The target was a bacterial DUF2283 domain-containing protein: MIKFSYDQQTDIFDIKFSDEKIIESEFIEETGLVVDYDENNKIVGIEILSFSKKTAENPELKTLAS

The starting binder was an antibody Fv: VH: DVQLVESGGGLVQPGGSLRLSCTVSGISLSRRSITWVRQAPGKGLEYIGYISRSGSTKYADSVKGRFTISKDTSKNTVYLQMNSLRAEDTAVYYCARIVGDIRALALWGQGTLVTVSS VL: DIQMTQSPSTLSASVGDRVTITCQSSQNVYGNNGLSWYQQKPGKAPKLLIYWASSLESGVPSRFSGSGSGTEFTLTISSLQPDDFATYYCAGVSIFFTVTFGQGTKLEIK

In silico complex, binder last:
């Protein structure tokens, strides 16, 4: 159900919580996250930008990229 | 079905101001984004800016500081306030929606013409 | 700053021809395939044809196809029909939801 992927070329870590259609997305500059929403405004995915920089700050995050 | 309708276009002198409206039906603009795109006569498409789901805005450099996008969810309408207008702002102005699943401009209004001329 | 360059700027062709239009970006597009193609006829709003480089929008004829990834993309019309004479644009939507259009390709009847 929950799916993870990491794109080394863009340094973006992707988390999908469901297969619902993404109707709306938003970039949140304060966190460096893109949040994906379905038609009921429930979160269906998150994209974490600059993932390698964030793993330097929180080393436990490296296990999500494997 | 979802429809977007622009209005408020017209003739305005250089240095003047004009407010365009994008009225939306078929979805609520509460927690929904709208993108503005323009096209000068005989020219290509130009991104102007957008207002995000939460109301944050971004603008193209060509209009930054002169144009402001706002949203009134009670009227299901997005506004483009255009100030300090120049001749090069003469264009058809479209509102459109980026659909997140396809990350492309899938929905477009019919456009409204703004002419900036003495 | 991503820039999109289309070629050719104008293309003359006959009904039944196979037509190819290219779009080149100055940087990799989002996800290497975040490029879309639009058709526009005079006095009308653009119409989405292709998204994610190669996915056909609902209601678009199967003679339209897209290919490419990264920085180079192609729109192909396999057998040109009278309804296909129009201007075509490529565009990318960045992760920040900014949009960059190519300058357009006008497809004219020969």
């Amino acid at each position: 159900m929950i799916k993870f992927s990491y794109d080394q070329q863009t340094d973006i870590f992707d988390i999908k919580f469901s297969d619902e259609k993404i109707i709306e997305s938003e970039f949140i500059e304060e966190t460096g996250l893109v949040v994906d929403y379905d038609e009921n405004n429930k979160i269906v995915g998150i994209e974490i930008l600059s993932f390698s920089k964030k793993t330097a700050e929180n080393p436990e995050l490296k296990t999500l990229a494997s | 079905d979802v429809q977007l309708v622009e209005s408020g276009g017209g003739l305005v002198q250089p240095g003047g101001s004009l407010r365009l409206s994008c009225t939306v039906s078929g979805i609520s603009l509460s927690r929904r984004s709208i993108t503005w795109v323009r096209q000068a006569p005989g020219k290509g498409l130009e991104y102007i800016g957008y207002i995000s789901r939460s109301g944050s805005t971004k603008y193209a450099d060509s209009v930054k500081g002169r144009f402001t996008i706002s949203k009134d969810t009670s009227k299901n309408t997005v506004y483009l306030q255009m100030n300090s207008l120049r001749a090069e702002d003469t264009a058809v102005y479209y509102c459109a929606r980026i659909v997140g699943d396809i990350r492309a401009l899938a929905l477009w209004g019919q456009g409204t013409l703004v002419t900036v001329s003495s | 700053d991503i820039q999109m360059t289309q070629s050719p700027s104008t293309l003359s062709a006959s009904v039944g021809d196979r037509v190819t239009i290219t779009c080149q970006s100055s940087q990799n597009v989002y996800g290497n395939n975040g490029l879309s193609w639009y058709q526009q006829k005079p006095g009308k709003a653009p119409k989405l044809l292709i998204y994610w480089a190669s996915s056909l929008e609902s209601g678009v004829p199967s003679r339209f196809s897209g290919s490419g990834s990264g920085t180079e993309f192609t729109l192909t019309i396999s057998s040109l029909q009278p309804d296909d004479f129009a201007t075509y644009y490529c565009a990318g939507v960045s992760i920040f939801f900014t949009v960059t259009f190519g300058q357009g390709t006008k497809l004219e009847i020969k």

Binder residues are marked HC (heavy chain) or LC (light chain) and numbered sequentially along each chain; residues with no chain label belong to the target. Nothing was tested at the bench, and all structures and binding effects here are predictions.

The site centred on a strand running from Ile23 to Phe27. The heavy chain met its acidic residues, Glu24 and Glu26, with serines and arginines. The light chain covered a neighbouring hydrophobic patch made of Ile12, Phe27, Val34 and Leu49. Each mutant was compared with the parent sequence, meaning the best design up to that point.

HC Ser33→Thr + LC Phe97→Tyr was expected to reduce affinity sharply. The threonine, in CDR-H1, kept the serine's hydrogen bonds to Glu24. In CDR-L3, however, the phenylalanine had rested against Ser25, Glu26, Phe27 and Val34, while tyrosine only grazed Glu24 and Ser25. Its extra hydroxyl may have fitted poorly there, though the two substitutions were not tested separately.

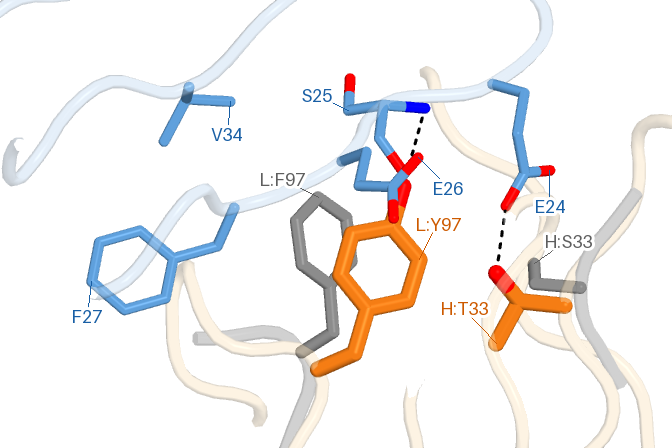
LC Phe97→Tyr and HC Ser33→Thr beside Glu24 to Phe27 and Val34, with old side chains in gray, new ones in orange and target residues in blue. Only one of the repeated predictions is pictured each time, with dashes for its possible hydrogen bonds; the text follows the consensus of the predictions, so the two can differ.

HC Ser33→Asn + HC Ser52→Arg + HC Asp101→Met also scored far below the parent sequence. The serines had hydrogen-bonded to Glu24 and Glu26, and the CDR-H3 aspartate had lain against Lys21 and Ile22. The mutant could not be placed reliably on the target, so its contacts offered no explanation.

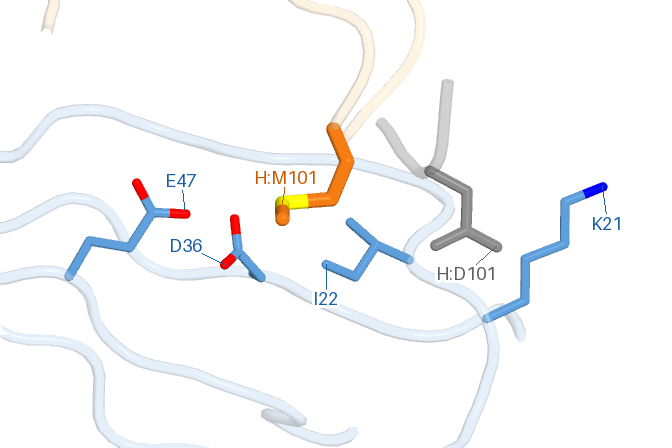
HC Asp101→Met with Lys21, Ile22, Asp36 and Glu47.

With LC Asn28→Met + LC Tyr30→Phe, predicted affinity was essentially unchanged. Both sit in CDR-L1. The asparagine had only brushed Gln9, and methionine found no lasting partner. Phenylalanine kept the tyrosine's contact with Ile12 but lacked the hydroxyl that bonded to Glu47, suggesting that this bond added little at that stage.

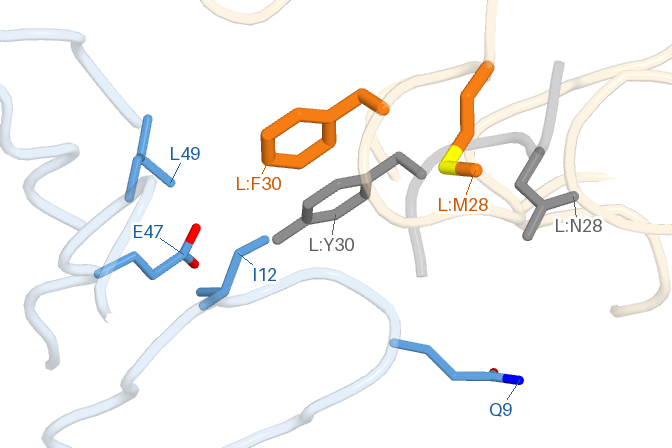
LC Tyr30→Phe and LC Asn28→Met near Gln9, Ile12, Glu47 and Leu49.

HC Ser52→Gly + LC Ile95→Gly was expected to hurt binding. Removing these side chains cost a hydrogen bond from CDR-H2 to Glu26 and the isoleucine's contact with Val34 and Leu49. Salt bridges appeared elsewhere, to Glu29 and Asp36, but apparently did not compensate. Glycine may also have loosened both loops.

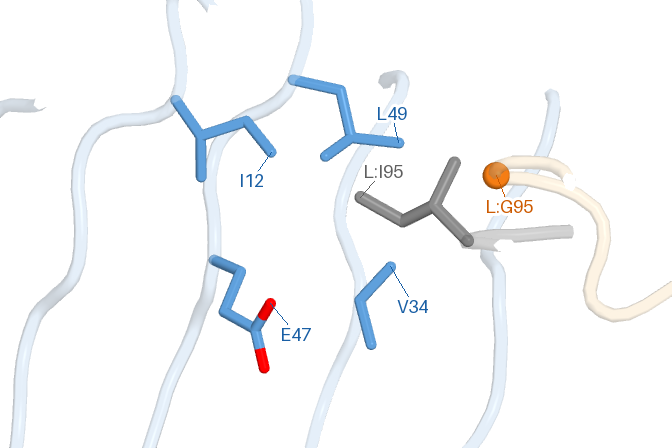
LC Ile95→Gly with Ile12, Val34, Glu47 and Leu49.

LC Ile95→Tyr + LC Phe97→Lys scored about level with the parent sequence. Tyrosine kept the contact with Leu49 and traded Val34 for Ile12, while lysine gave up nearly everything the phenylalanine had touched. Meanwhile HC Gly100 formed a backbone hydrogen bond with Ile23, and HC Arg103 reached Ser25 and Asp36. These gains may have offset the missing ring.

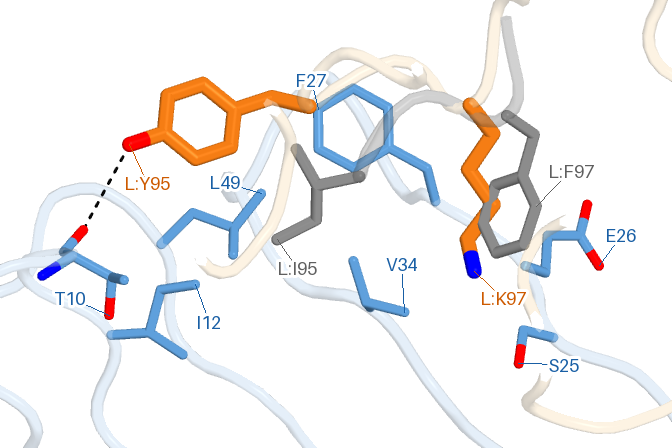
LC Ile95→Tyr and LC Phe97→Lys among Ile12, Ser25 to Phe27, Val34 and Leu49.

The model expected HC Arg31→Glu + HC Arg32→Met to reduce affinity. The glutamate still leaned on Asn41, but methionine lost the arginine's hydrogen bonds to Asn41 and the Glu39 backbone and hardly reached Glu24. The pair also made CDR-H1 considerably more negative, a plausible handicap opposite an acidic surface.

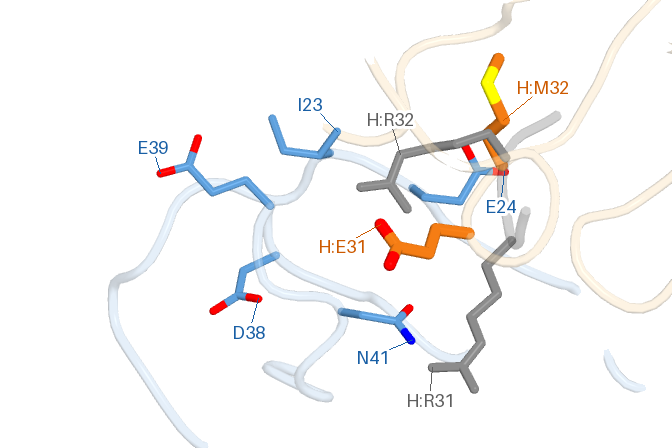
HC Arg32→Met and HC Arg31→Glu near Glu24, Glu39 and Asn41.

HC Arg32→Leu + LC Phe97→Asn was expected to hurt badly. It put a hydrophobic side chain where arginine had faced Glu24, and a small polar one where the ring had met Phe27 and Val34. Either mismatch could have mattered, but no dependable bound structure emerged to tell them apart.

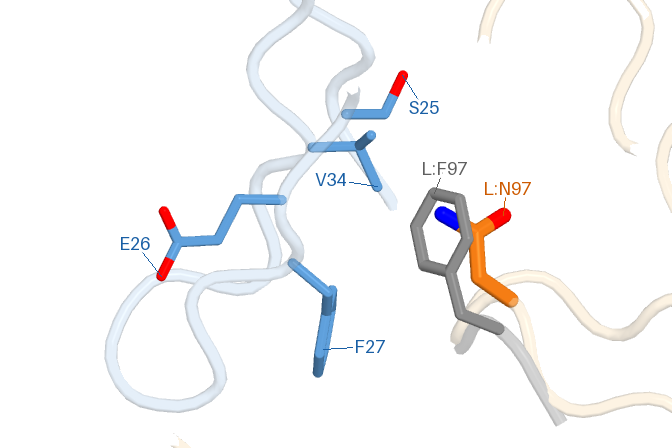
LC Phe97→Asn with Ser25, Glu26, Phe27 and Val34.

HC Arg31→Lys + HC Ser54→Asp + LC Asn28→Ser scored below the parent sequence. Lysine preserved the contact with Asn41, and the light-chain change lost only a glancing touch on Gln9. The likelier problem was in CDR-H2, where HC Ser54 had held Glu26 through both backbone and side chain. Aspartate replaced those hydrogen bonds with a nearby like charge, although HC Arg53 did gain a salt bridge to Glu26.

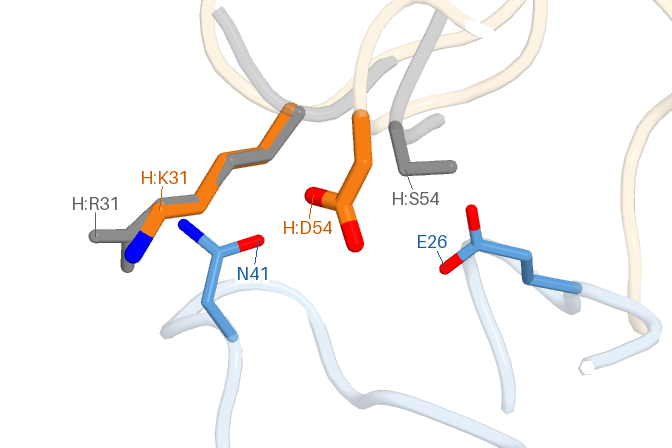
HC Arg31→Lys and HC Ser54→Asp with Asn41 and Glu26.

HC Ser56→Leu + LC Ile95→Glu was expected to enhance affinity, and it became the parent sequence. The CDR-H2 leucine skimmed Glu26 just as serine had. Glutamate stayed against Leu49 but let go of Val34, and LC Asn32 exchanged a hydrogen bond to Gln9 for contact with Thr10. These small shifts did not explain the gain.

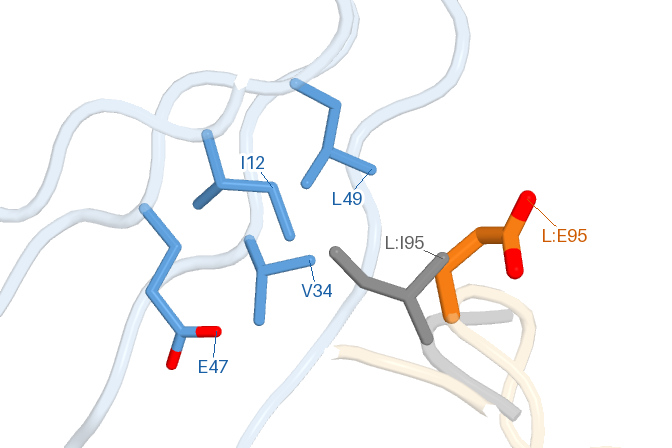
LC Ile95→Glu with Ile12, Val34, Glu47 and Leu49.

HC Tyr50→Trp + HC Asp101→Thr + LC Phe97→Tyr fell far below the new parent sequence in score. Before the changes, HC Tyr50 had just reached Ser25, HC Asp101 had paired with the Ile22 backbone, and LC Phe97 had covered Ser25, Glu26 and Val34. The new contacts were too uncertain to read, though tyrosine at LC 97 had now featured in two steep declines.

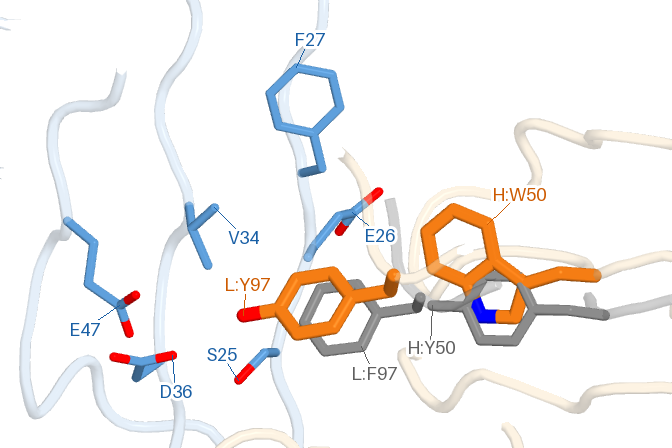
LC Phe97→Tyr and HC Tyr50→Trp near Ser25 to Phe27, Val34, Asp36 and Glu47.

For HC Ser54→Arg + LC Tyr30→Lys, the expected loss of affinity was large. Yet the charges matched: arginine formed salt bridges with Glu26 and Glu30, and lysine formed one with Glu47 while staying on Ile12. Elsewhere, HC Arg53 lost its hydrogen bond to Tyr37, and contacts from HC Ser52 and LC Asn32 receded. Exposed salt bridges often repay little of the cost of shedding water and ordering long side chains, which may have been the case here.

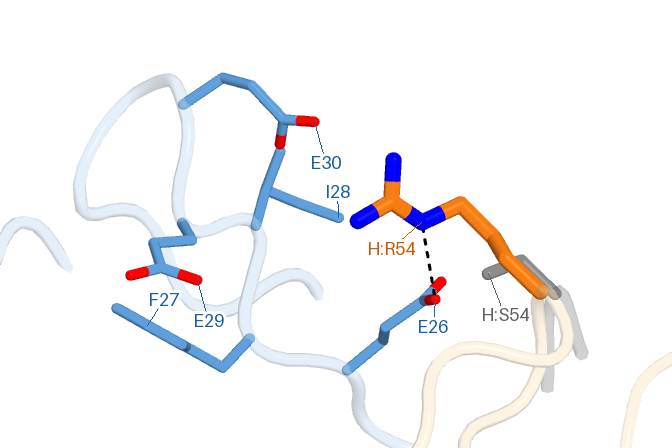
HC Ser54→Arg alongside the stretch from Glu26 to Glu30.

HC Arg53→Lys + HC Asp101→Glu was expected to hurt. Glutamate kept the aspartate's contacts with Lys21 and Ile22 and added a hydrogen bond to the Ile22 backbone. Lysine still touched Tyr37, and now Glu24 too, but its hydrogen bond moved from Tyr37 to Asn41, which HC Arg32 released. Arginine's broad guanidinium group may have suited Tyr37 better.

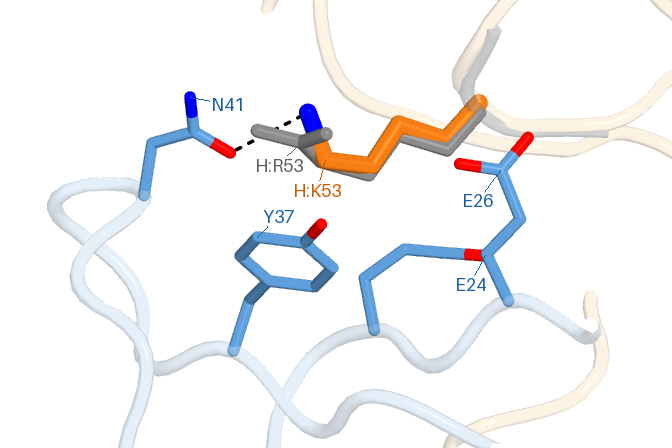
HC Arg53→Lys with Glu24, Glu26, Tyr37 and Asn41.

HC Arg97→Lys + LC Asn33→Tyr scored above the parent sequence and replaced it. At the base of CDR-H3, lysine kept the salt bridge to Glu24 but dropped a hydrogen bond to the Ile23 backbone. In CDR-L1, where asparagine had made no stable contact, the tyrosine ring settled against Gln9 and Thr10. LC Asn32 also bonded to the Gln9 backbone, and HC Arg103 engaged Ser25 and Asp36. This wider footprint plausibly outweighed the loss of HC Arg32's bonds to Glu39 and Asn41.

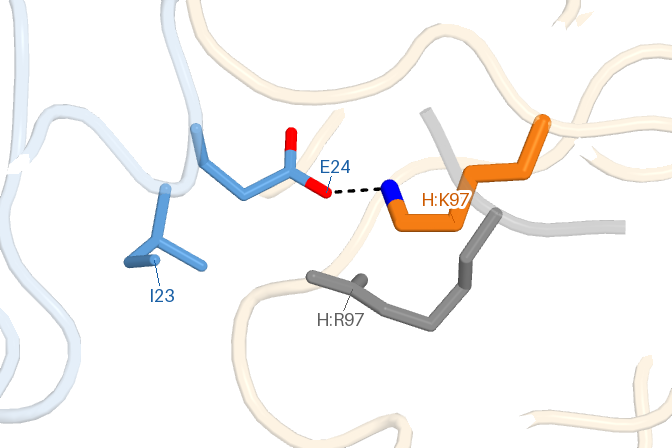
HC Arg97→Lys next to Ile23 and Glu24.

LC Gly31→Leu + LC Phe97→Trp was expected to reduce affinity severely. The CDR-L1 glycine had sat lightly against Gln9, Thr10, Ile12 and Leu49, whereas leucine held none of them. Tryptophan retained only Ser25 from the phenylalanine's partners, and HC Arg103 let go of Ser25 and Asp36. Both positions may have lacked room for the added bulk.

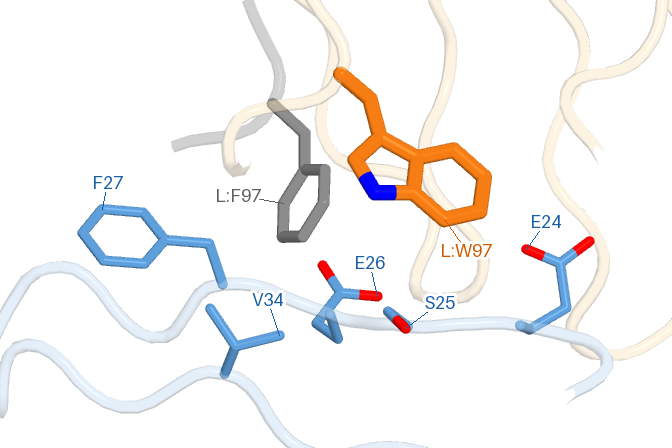
LC Phe97→Trp with Glu24 to Phe27 and Val34.

HC Arg31→Gln + HC Tyr50→His + LC Phe96→Ser was expected to help, and all three substitutions were carried forward. Glutamine kept the contact with Asn41, serine still touched Phe27, and neither residue at HC 50 engaged the target steadily. HC Lys58 gained a salt bridge to Glu29, but that bridge had also appeared in lower-scoring mutants, so the source of the improvement was unclear.

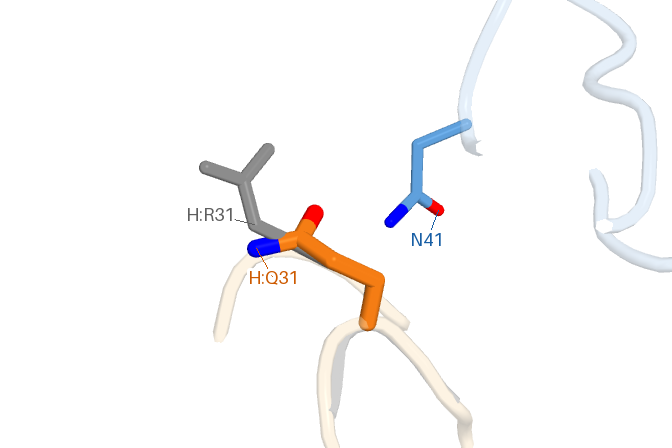
HC Arg31→Gln beside Asn41.

HC Gly100→Ile + LC Tyr30→Ile + LC Tyr33→Lys came out with a score below this parent sequence. The CDR-H3 isoleucine lay along Ile22 to Ser25, far more contact than glycine had made, but HC Asp101 and HC Arg103 lost contacts of their own. At LC 30, isoleucine kept Leu49 while losing Val34 and the hydrogen bond to Glu47, and the lysine abandoned Gln9 and Thr10. Added packing in one loop apparently could not make up for these losses.

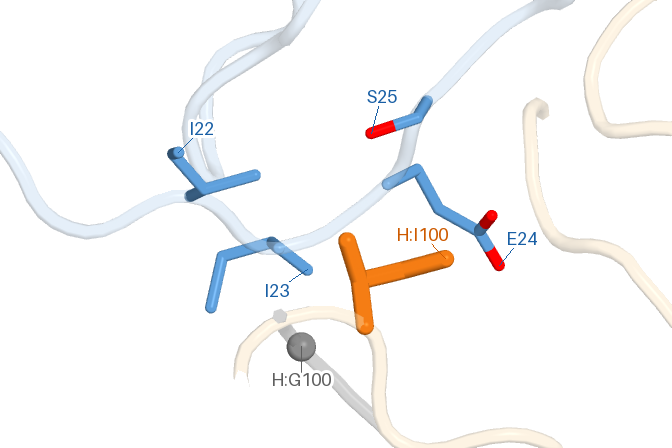
HC Gly100→Ile along Ile22, Ile23, Glu24 and Ser25.

LC Tyr33→His + LC Phe97→Met was likewise expected to reduce affinity. Histidine did not maintain the tyrosine's contact with Gln9 and Thr10. Methionine, though hydrophobic, left Phe27 and Val34 and only brushed Ser25. The heavy chain regained a few contacts, but the smaller ring and flexible side chain seemed poor stand-ins for the originals.

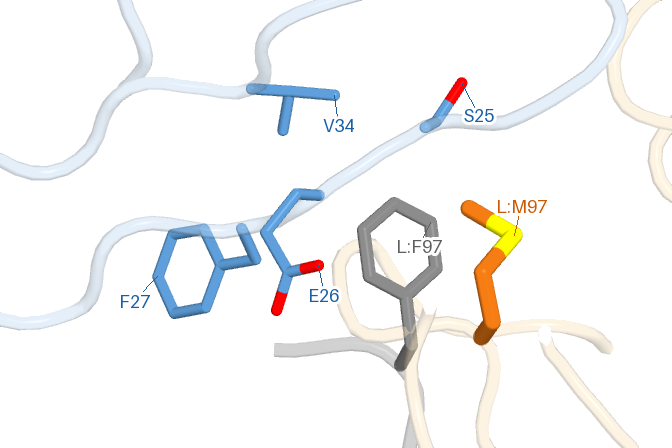
LC Phe97→Met with Ser25, Glu26, Phe27 and Val34.

The best design overall combined HC Arg31→Gln + HC Tyr50→His + HC Ser56→Leu + HC Arg97→Lys + LC Asn33→Tyr + LC Ile95→Glu + LC Phe96→Ser. It scored far above the starting antibody, and its interface was modelled with confidence: VH: DVQLVESGGGLVQPGGSLRLSCTVSGISLSQRSITWVRQAPGKGLEYIGHISRSGLTKYADSVKGRFTISKDTSKNTVYLQMNSLRAEDTAVYYCAKIVGDIRALALWGQGTLVTVSS VL: DIQMTQSPSTLSASVGDRVTITCQSSQNVYGNYGLSWYQQKPGKAPKLLIYWASSLESGVPSRFSGSGSGTEFTLTISSLQPDDFATYYCAGVSESFTVTFGQGTKLEIK

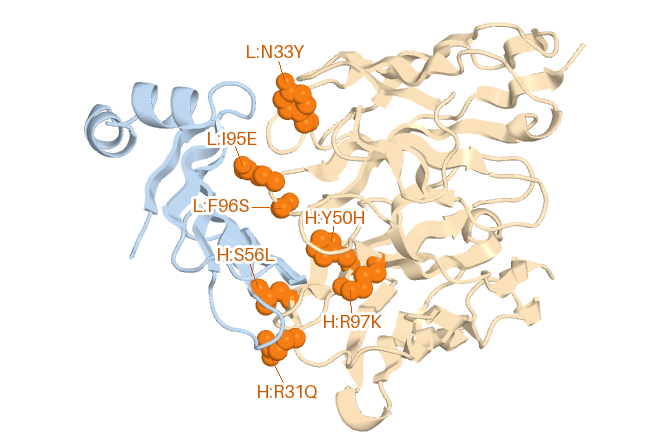
The final complex, with the target in pale blue, the binder in pale orange and side chains that differ from the start as orange spheres.

Since substitutions always came in groups, the lessons for individual positions are inferences. On the acidic side of this target, the predictions favor small hydrogen-bonding residues backed by well-placed positive charges. That means serines at HC 33 for Glu24 and at HC 52 and 54 for Glu26, with HC Arg32 against Glu24, HC Lys97 forming a salt bridge to it, and HC Arg53 on Tyr37. HC Lys58 and HC Arg103 extend the charge pairing to Glu29, Asp36 and Glu47.

On the light chain, the predictions favor aromatic rings at three places: phenylalanine at LC 97 against Ser25, Phe27 and Val34, tyrosine or possibly phenylalanine at LC 30 on the hydrophobic patch, and tyrosine at LC 33 against Gln9 and Thr10. No replacement at LC 97 reproduced the phenylalanine's packing, and only the mutant pairing lysine there with LC Tyr95 held level. LC 95 and 96, by contrast, accepted polar side chains.

The predictions argue against an acid at HC 54 beside Glu26, hydrophobic replacements for HC Arg32, and extra bulk at LC 31, LC 97 or HC 100. They also caution against adding long basic side chains simply because the target is acidic, since new salt bridges did not reliably raise predicted affinity.